Engineer: The target is the putative regulatory protein MalR, or possibly one domain of it: MIDFESKFGKCPMYYTMSAVEGKWKWIILWEIYKAEVIRYNKLREELQPIAHKTLSKQLKELETSKLIHREQYNEVPPKVEYSLTNEGKTLIPILELMYQWGEKHIPKKE

The starting nanobody, numbered sequentially like the target, is: DVQLVESGGGVVQPGGSLRLSCVASGYTSSILYIGWYRQAPGKEREKVAHISRTGFLLYADSAKGRFTISRDESKNTVYLQMNSLRPEDTAAYYCRALMKVGNRAYWGQGTLVTVSS

Analyst: All structures and shifts in binding here are computed by a model, with nothing measured.

Engineer: What does S52K do in the binder's CDR2?

Analyst: It is predicted to weaken binding greatly. Ser52 hydrogen-bonds to target Glu96, whereas the lysine mutant cannot be placed reliably. The charge looks complementary, but lysine may be too long for this spot.

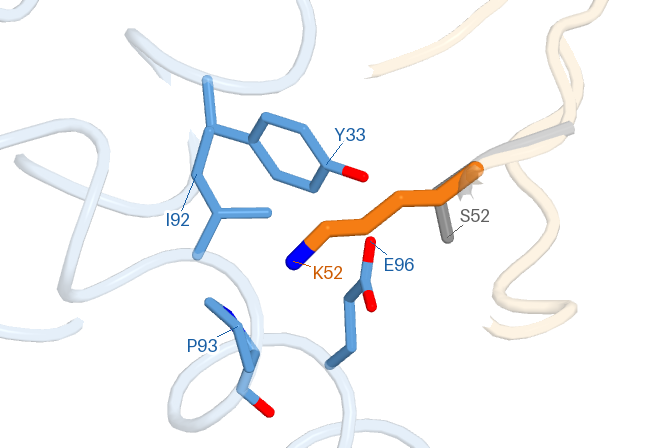
S52K, overlaid on the earlier pose, is shown near target Tyr33 and Glu96, with the old side chain gray, the new one orange and target residues blue. Here and below, any dashes link polar atoms that lie close in one sampled model; the text follows the consensus of the predictions, so the two can differ.

Engineer: And L58I, also in CDR2?

Analyst: Predicted affinity is essentially unchanged. Leucine rests against target Tyr33 and Lys34, and isoleucine against Trp30 and Lys34, apparently an even trade along that helix. The starting design remains the running best.

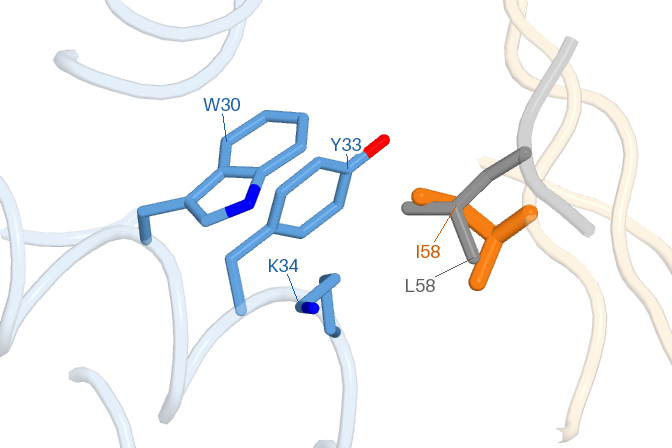
L58I is shown with target Trp30, Tyr33 and Lys34.

Engineer: How does F56R in the same loop fare?

Analyst: It underperforms badly in silico. Phe56 nestles among target Trp30, Glu96, Tyr99 and Gln100, and no dependable pose emerges with arginine. A flexible, charged chain is probably a poor substitute for a ring in this partly aromatic patch.

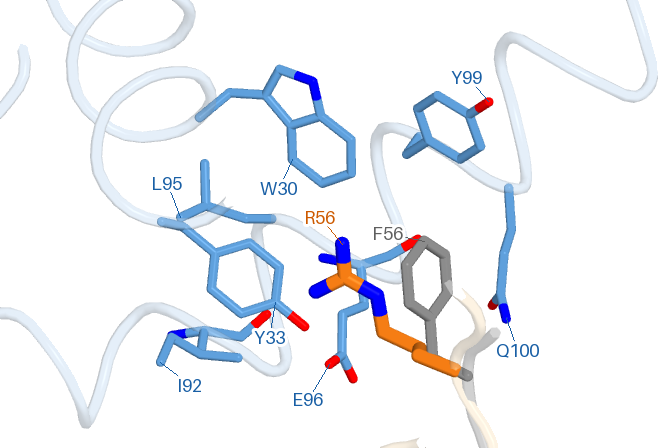
F56R is overlaid on the earlier pose near target Trp30, Glu96, Tyr99 and Gln100.

Engineer: What about L32I and Y33N in CDR1, with G102A in CDR3?

Analyst: That mutant is a poorer predicted binder. Originally, Leu32 leans on target Lys89, binder Tyr33 meets target Tyr33 and hydrogen-bonds to Glu36, and the Gly102 backbone bonds to target Asn86 and Lys89. The new pose is too uncertain to show which change disturbs them.

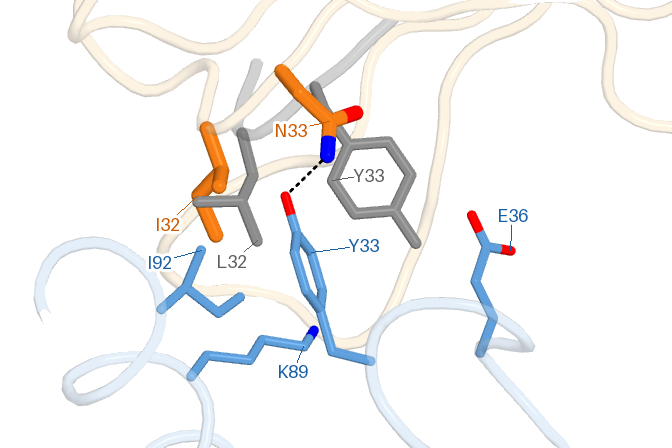
L32I and Y33N appear with target Tyr33, Glu36, Lys89 and Ile92.

Engineer: What happens with F56P?

Analyst: It is computed to be strongly unfavorable, and its placement is unresolved. Proline cannot reach across the patch around target Trp30 and Tyr99 as phenylalanine does, and it may also distort CDR2.

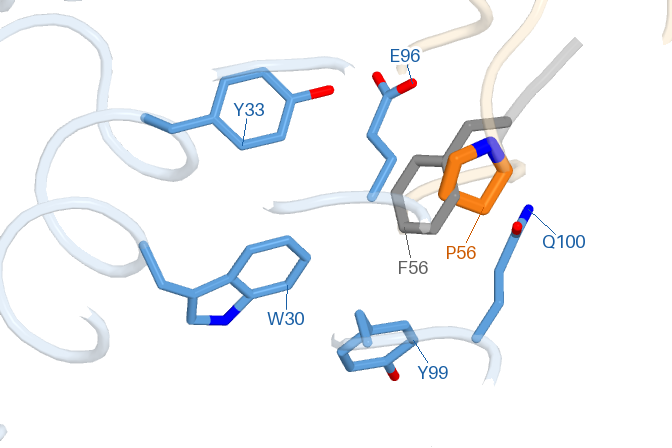
F56P is laid onto the earlier pose beside target Trp30, Tyr99 and Gln100.

Engineer: And L58Q, L98R and G102Q together?

Analyst: Predicted affinity decreases sharply, with no trustworthy pose. The changes replace Leu58 against target Tyr33 and Lys34, CDR3's Leu98 at the edge of target Glu36, and the backbone-bonding Gly102. Lost nonpolar contact or a stiffer loop could be responsible, but the effects cannot be separated.

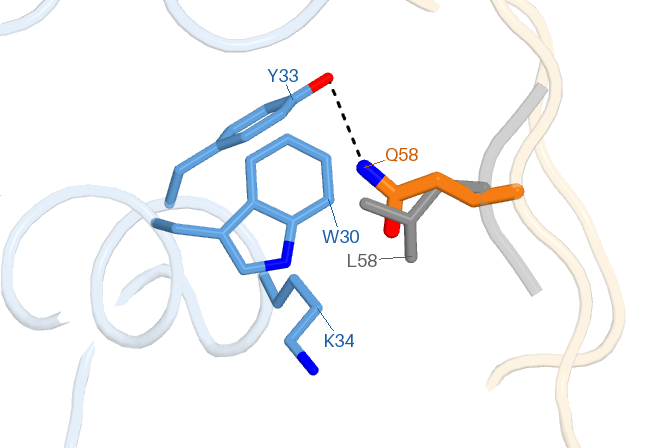
L58Q is drawn with target Trp30, Tyr33 and Lys34.

Engineer: What does Y33T do in CDR1?

Analyst: It outperforms the starting design in silico and becomes the running best. Threonine only grazes target Tyr33 and Glu36, giving up the tyrosine's packing and hydrogen bond. However, framework Lys47 gains a salt bridge to target Glu36, and the backbone of CDR3's Met99 bonds to target Lys89. Removing bulk may let the surfaces settle together.

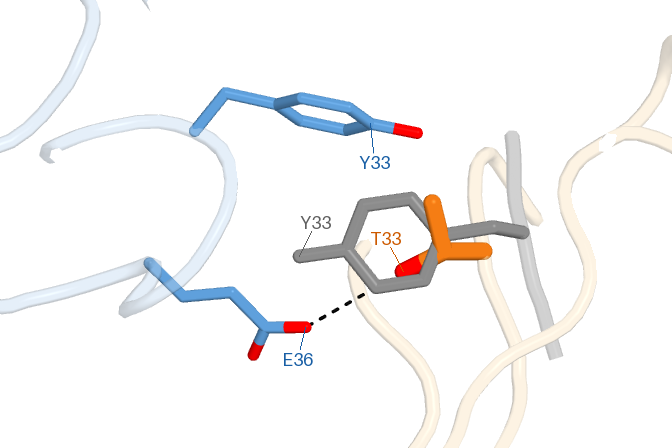
Y33T is shown beside target Tyr33 and Glu36.

Engineer: With that carried forward, what about L32F, L57T and V101E?

Analyst: The set is predicted to weaken binding and is dropped. The nanobody docks differently: residue 32 leaves target Lys89 and Ile92 for Trp30, Tyr33 and Lys34. CDR3's residue 101 leaves target Asn86 for a salt bridge with Lys42, close to the like-charged Glu46, which may offset the attraction. Residue 57, in CDR2, has no lasting contact either way.

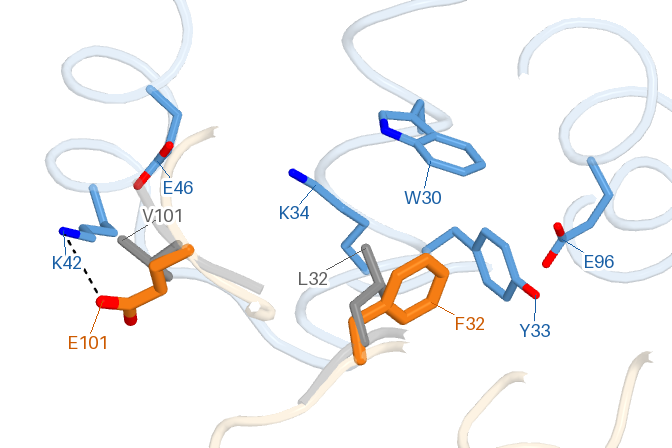
L32F and V101E appear with target Trp30, Tyr33, Lys42 and Glu46, with the old binder laid onto the new pose.

Engineer: How about L32Y, L58I and V101R?

Analyst: This mutant underperforms in silico. Tyr32 keeps target Ile92 but loses Lys89, and Arg101 merely brushes target Asn86 and Lys89, where valine sat against Asn86. Ile58 adds target Trp30, but was neutral alone in the starting design, so suspicion falls on the other changes, perhaps including positive charge near Lys89.

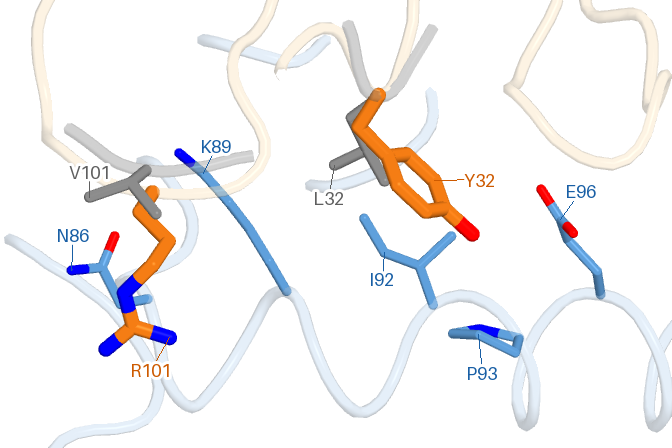
L32Y and V101R are drawn with target Asn86, Lys89 and Ile92.

Engineer: And T33S, L58P and V101S?

Analyst: The result is a much poorer predicted binder, without a credible pose. Thr33 had only light contacts, while Leu58 lay against target Lys34 and Val101 against target Asn86. Each change removes nonpolar surface, and proline could disrupt the backbone, though none is isolated.

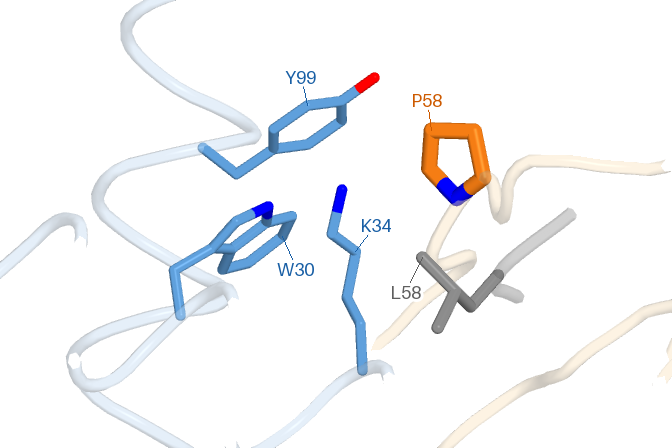
L58P is shown with target Trp30, Lys34 and Tyr99.

Engineer: What comes of L32F and V101E with R104Y in CDR3?

Analyst: Predicted affinity increases, and this becomes the running best. Phe32 keeps target Lys89 and Ile92 and adds Tyr33, plausibly because its ring spans more surface. Binder Thr54 gains contact with target Pro93, while Glu101 only skims target Asn86 and Lys89. Residue 104 makes no stable contact before or after. L32F and V101E underperformed alongside L57T, so context matters in a way the contacts leave unexplained.

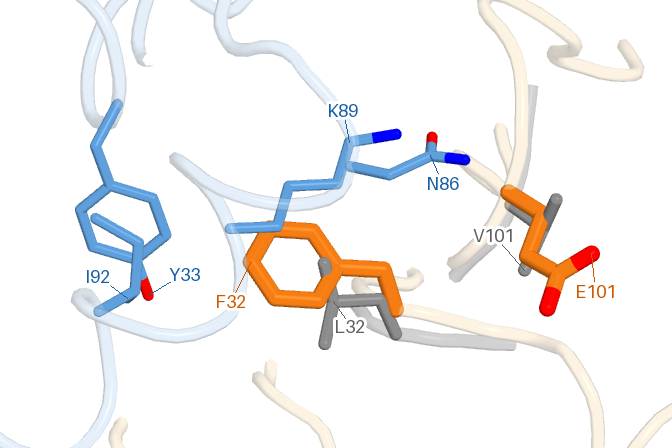
L32F and V101E are shown with target Tyr33, Asn86, Lys89 and Ile92.

Engineer: From there, what do S30G in CDR1 and K100Q in CDR3 do?

Analyst: They are computed to be favorable, and both join the running best. Residue 30 has no persistent contact in either form. Gln100 keeps lysine's light touch on target Asn86 and Lys89 and also skims Thr90. Removing a positive charge near Lys89 may help, but glycine could also contribute through loop shape.

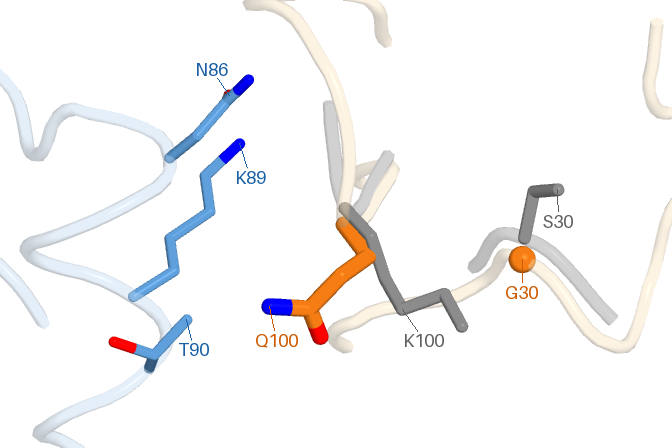
K100Q and S30G are shown with target Asn86, Lys89 and Thr90.

Engineer: What about F56Y with L58N?

Analyst: The pair is predicted to weaken binding substantially. Tyr56 retains target Trp30, Glu96 and Tyr99 but trades Gln100 for Tyr33. Asn58 still meets target Lys34, and binder Thr33 gains a hydrogen bond to target Glu36. Both changes add polar groups, which may be costly to bury despite the extra bond.

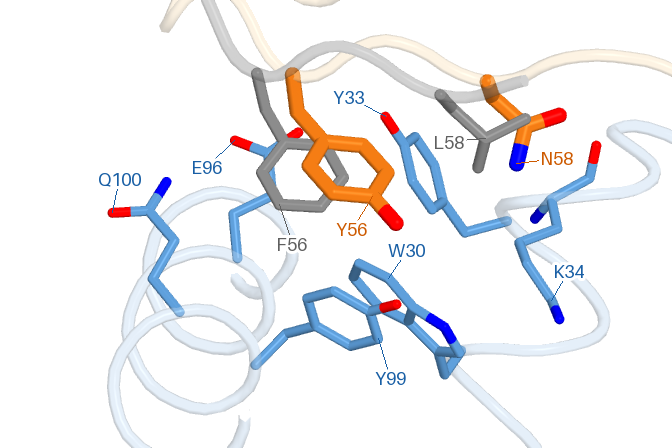
F56Y and L58N appear with target Trp30, Tyr33, Lys34, Glu96 and Tyr99.

Engineer: And F32N by itself?

Analyst: Predicted affinity decreases. Phenylalanine lies against target Tyr33, Lys89 and Ile92, whereas asparagine loses Tyr33 and hardly reaches the others. This suggests the site rewards a sizable nonpolar side chain.

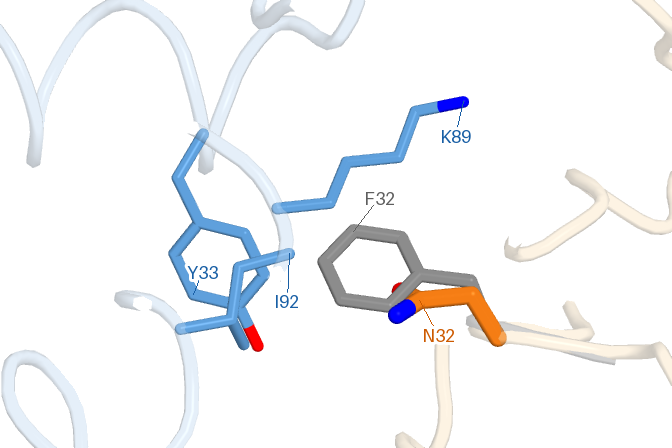
F32N is drawn with target Tyr33, Lys89 and Ile92.

Engineer: What does A105G do in CDR3?

Analyst: It is computed to be roughly neutral and is not kept. Neither alanine nor glycine holds a contact with the target, so the lost methyl group seems to matter little.

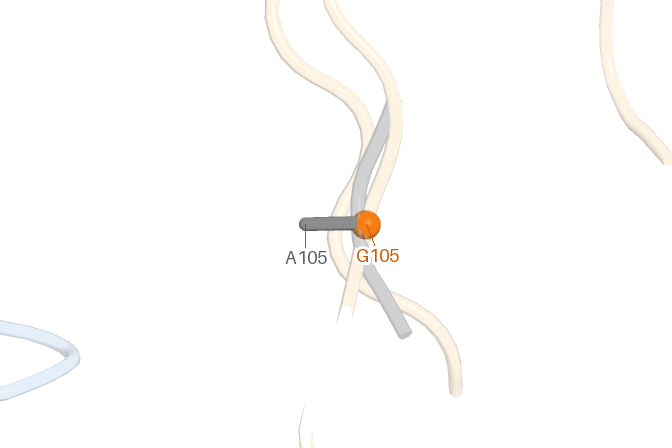
A105G is shown with no target residue close enough to draw.

Engineer: And L57I combined with A105G?

Analyst: That mutant performs about level with the running best in silico, so neither change carries forward. Both positions stay off the interface, even though residue 57 lies between the contacting Phe56 and Leu58.

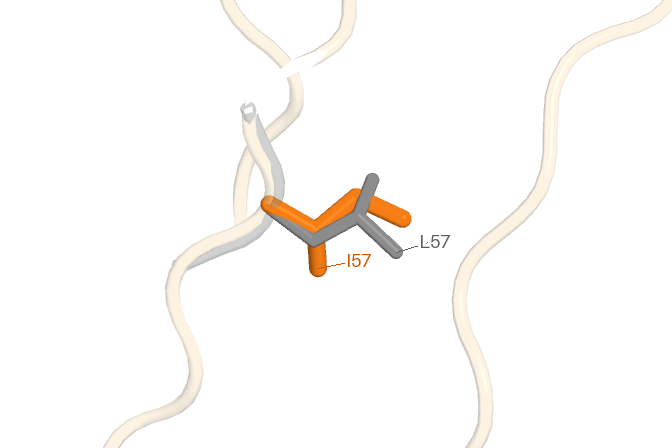
L57I is shown with no target residue within drawing range.

Engineer: How do S52G, L58F and L98I fare?

Analyst: They are computed to be highly unfavorable. Gly52 loses serine's hydrogen bond to target Glu96, while Phe58 and Ile98 still meet target Lys34 and Glu36, respectively. Elsewhere, Phe56 loses target Gln100, and Glu101 loses the hydrogen bond it makes to target Asn86 in the running best. Added packing against target Leu84, Glu36 and Glu96 apparently fails to repay those losses.

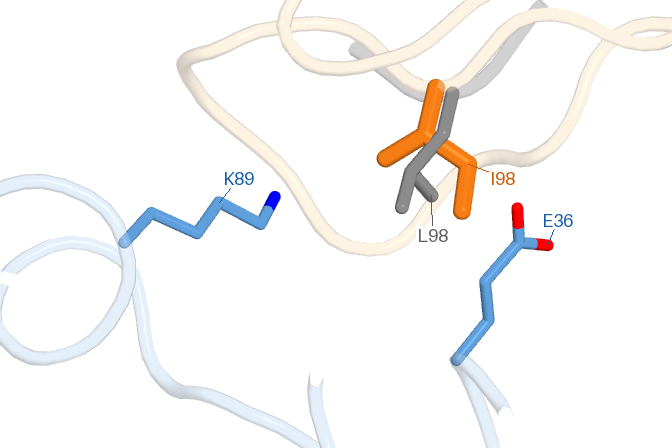
L98I is drawn with target Glu36 and Lys89.

Engineer: What about S52F with L98I?

Analyst: It underperforms severely in silico, and no convincing pose is found. Ser52 had bonded to target Glu96, and Leu98 had rested against target Glu36. Phenylalanine cannot make serine's bond and may crowd the site, although L98I could share the blame.

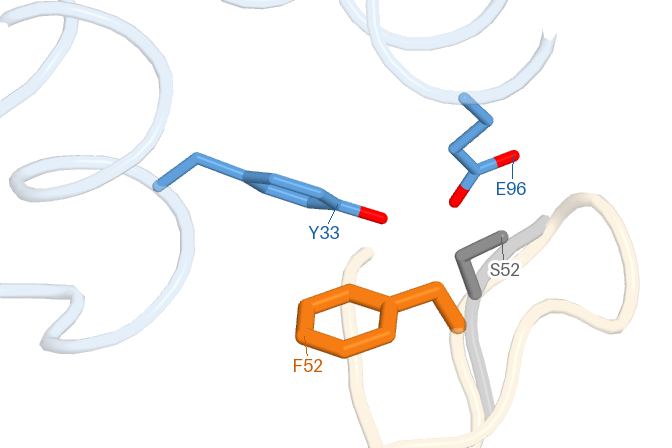
S52F is shown beside target Tyr33 and Glu96.

Engineer: And F32L, L58I and E101Q?

Analyst: Predicted affinity decreases steeply. Leu32 keeps target Lys89 and Ile92 but loses Tyr33, and binder Thr54 comes away from target Pro93. Ile58 adds target Trp30. Gln101 preserves the hydrogen bond to target Asn86 but lacks a negative charge near Lys89. Reduced packing and lost charge may both count.

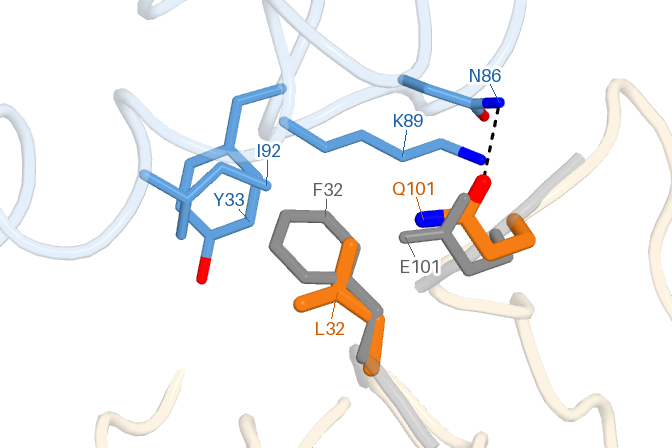
F32L and E101Q appear with target Tyr33, Asn86, Lys89 and Ile92.

Engineer: Which design comes out best overall?

Analyst: The one carrying S30G, L32F, Y33T, K100Q, V101E and R104Y. It is a far better predicted binder than the start, with moderate confidence in its interface: DVQLVESGGGVVQPGGSLRLSCVASGYTSGIFTIGWYRQAPGKEREKVAHISRTGFLLYADSAKGRFTISRDESKNTVYLQMNSLRPEDTAAYYCRALMQEGNYAYWGQGTLVTVSS

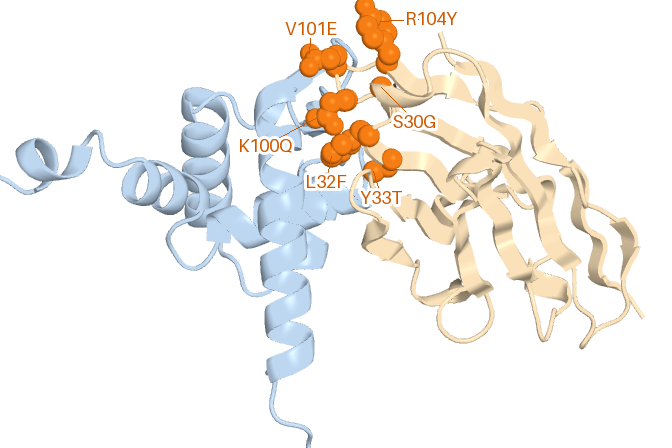
The final complex shows the target in pale blue and the binder in pale orange, with side chains that differ from the start as orange spheres.

Engineer: What does this target want from a binder?

Analyst: The predictions favor nonpolar contact along its helices. That means phenylalanine at binder position 56 against target Trp30, Glu96, Tyr99 and Gln100, phenylalanine at 32 against target Tyr33, Lys89 and Ile92, and leucine or isoleucine at 58 against target Lys34. At binder position 33, threonine is preferred to tyrosine.

Polar anchors surround that packing. Binder Ser52 and Thr54 hydrogen-bond to target Glu96, and His50 to target Tyr33. The target's loop residue Glu36 takes a hydrogen bond from Tyr37 and salt bridges from Lys47 and Arg96. CDR3 holds target Asn86 and Lys89 through Glu101 and the backbones of Met99 and Gly102.

The predictions argue against replacing Ser52 or Phe56 and against asparagine at 32. More tentatively, since these changes come in groups, they disfavor polar residues or proline at 58, replacing Gly102, and positive charge at 100 or 101 near target Lys89.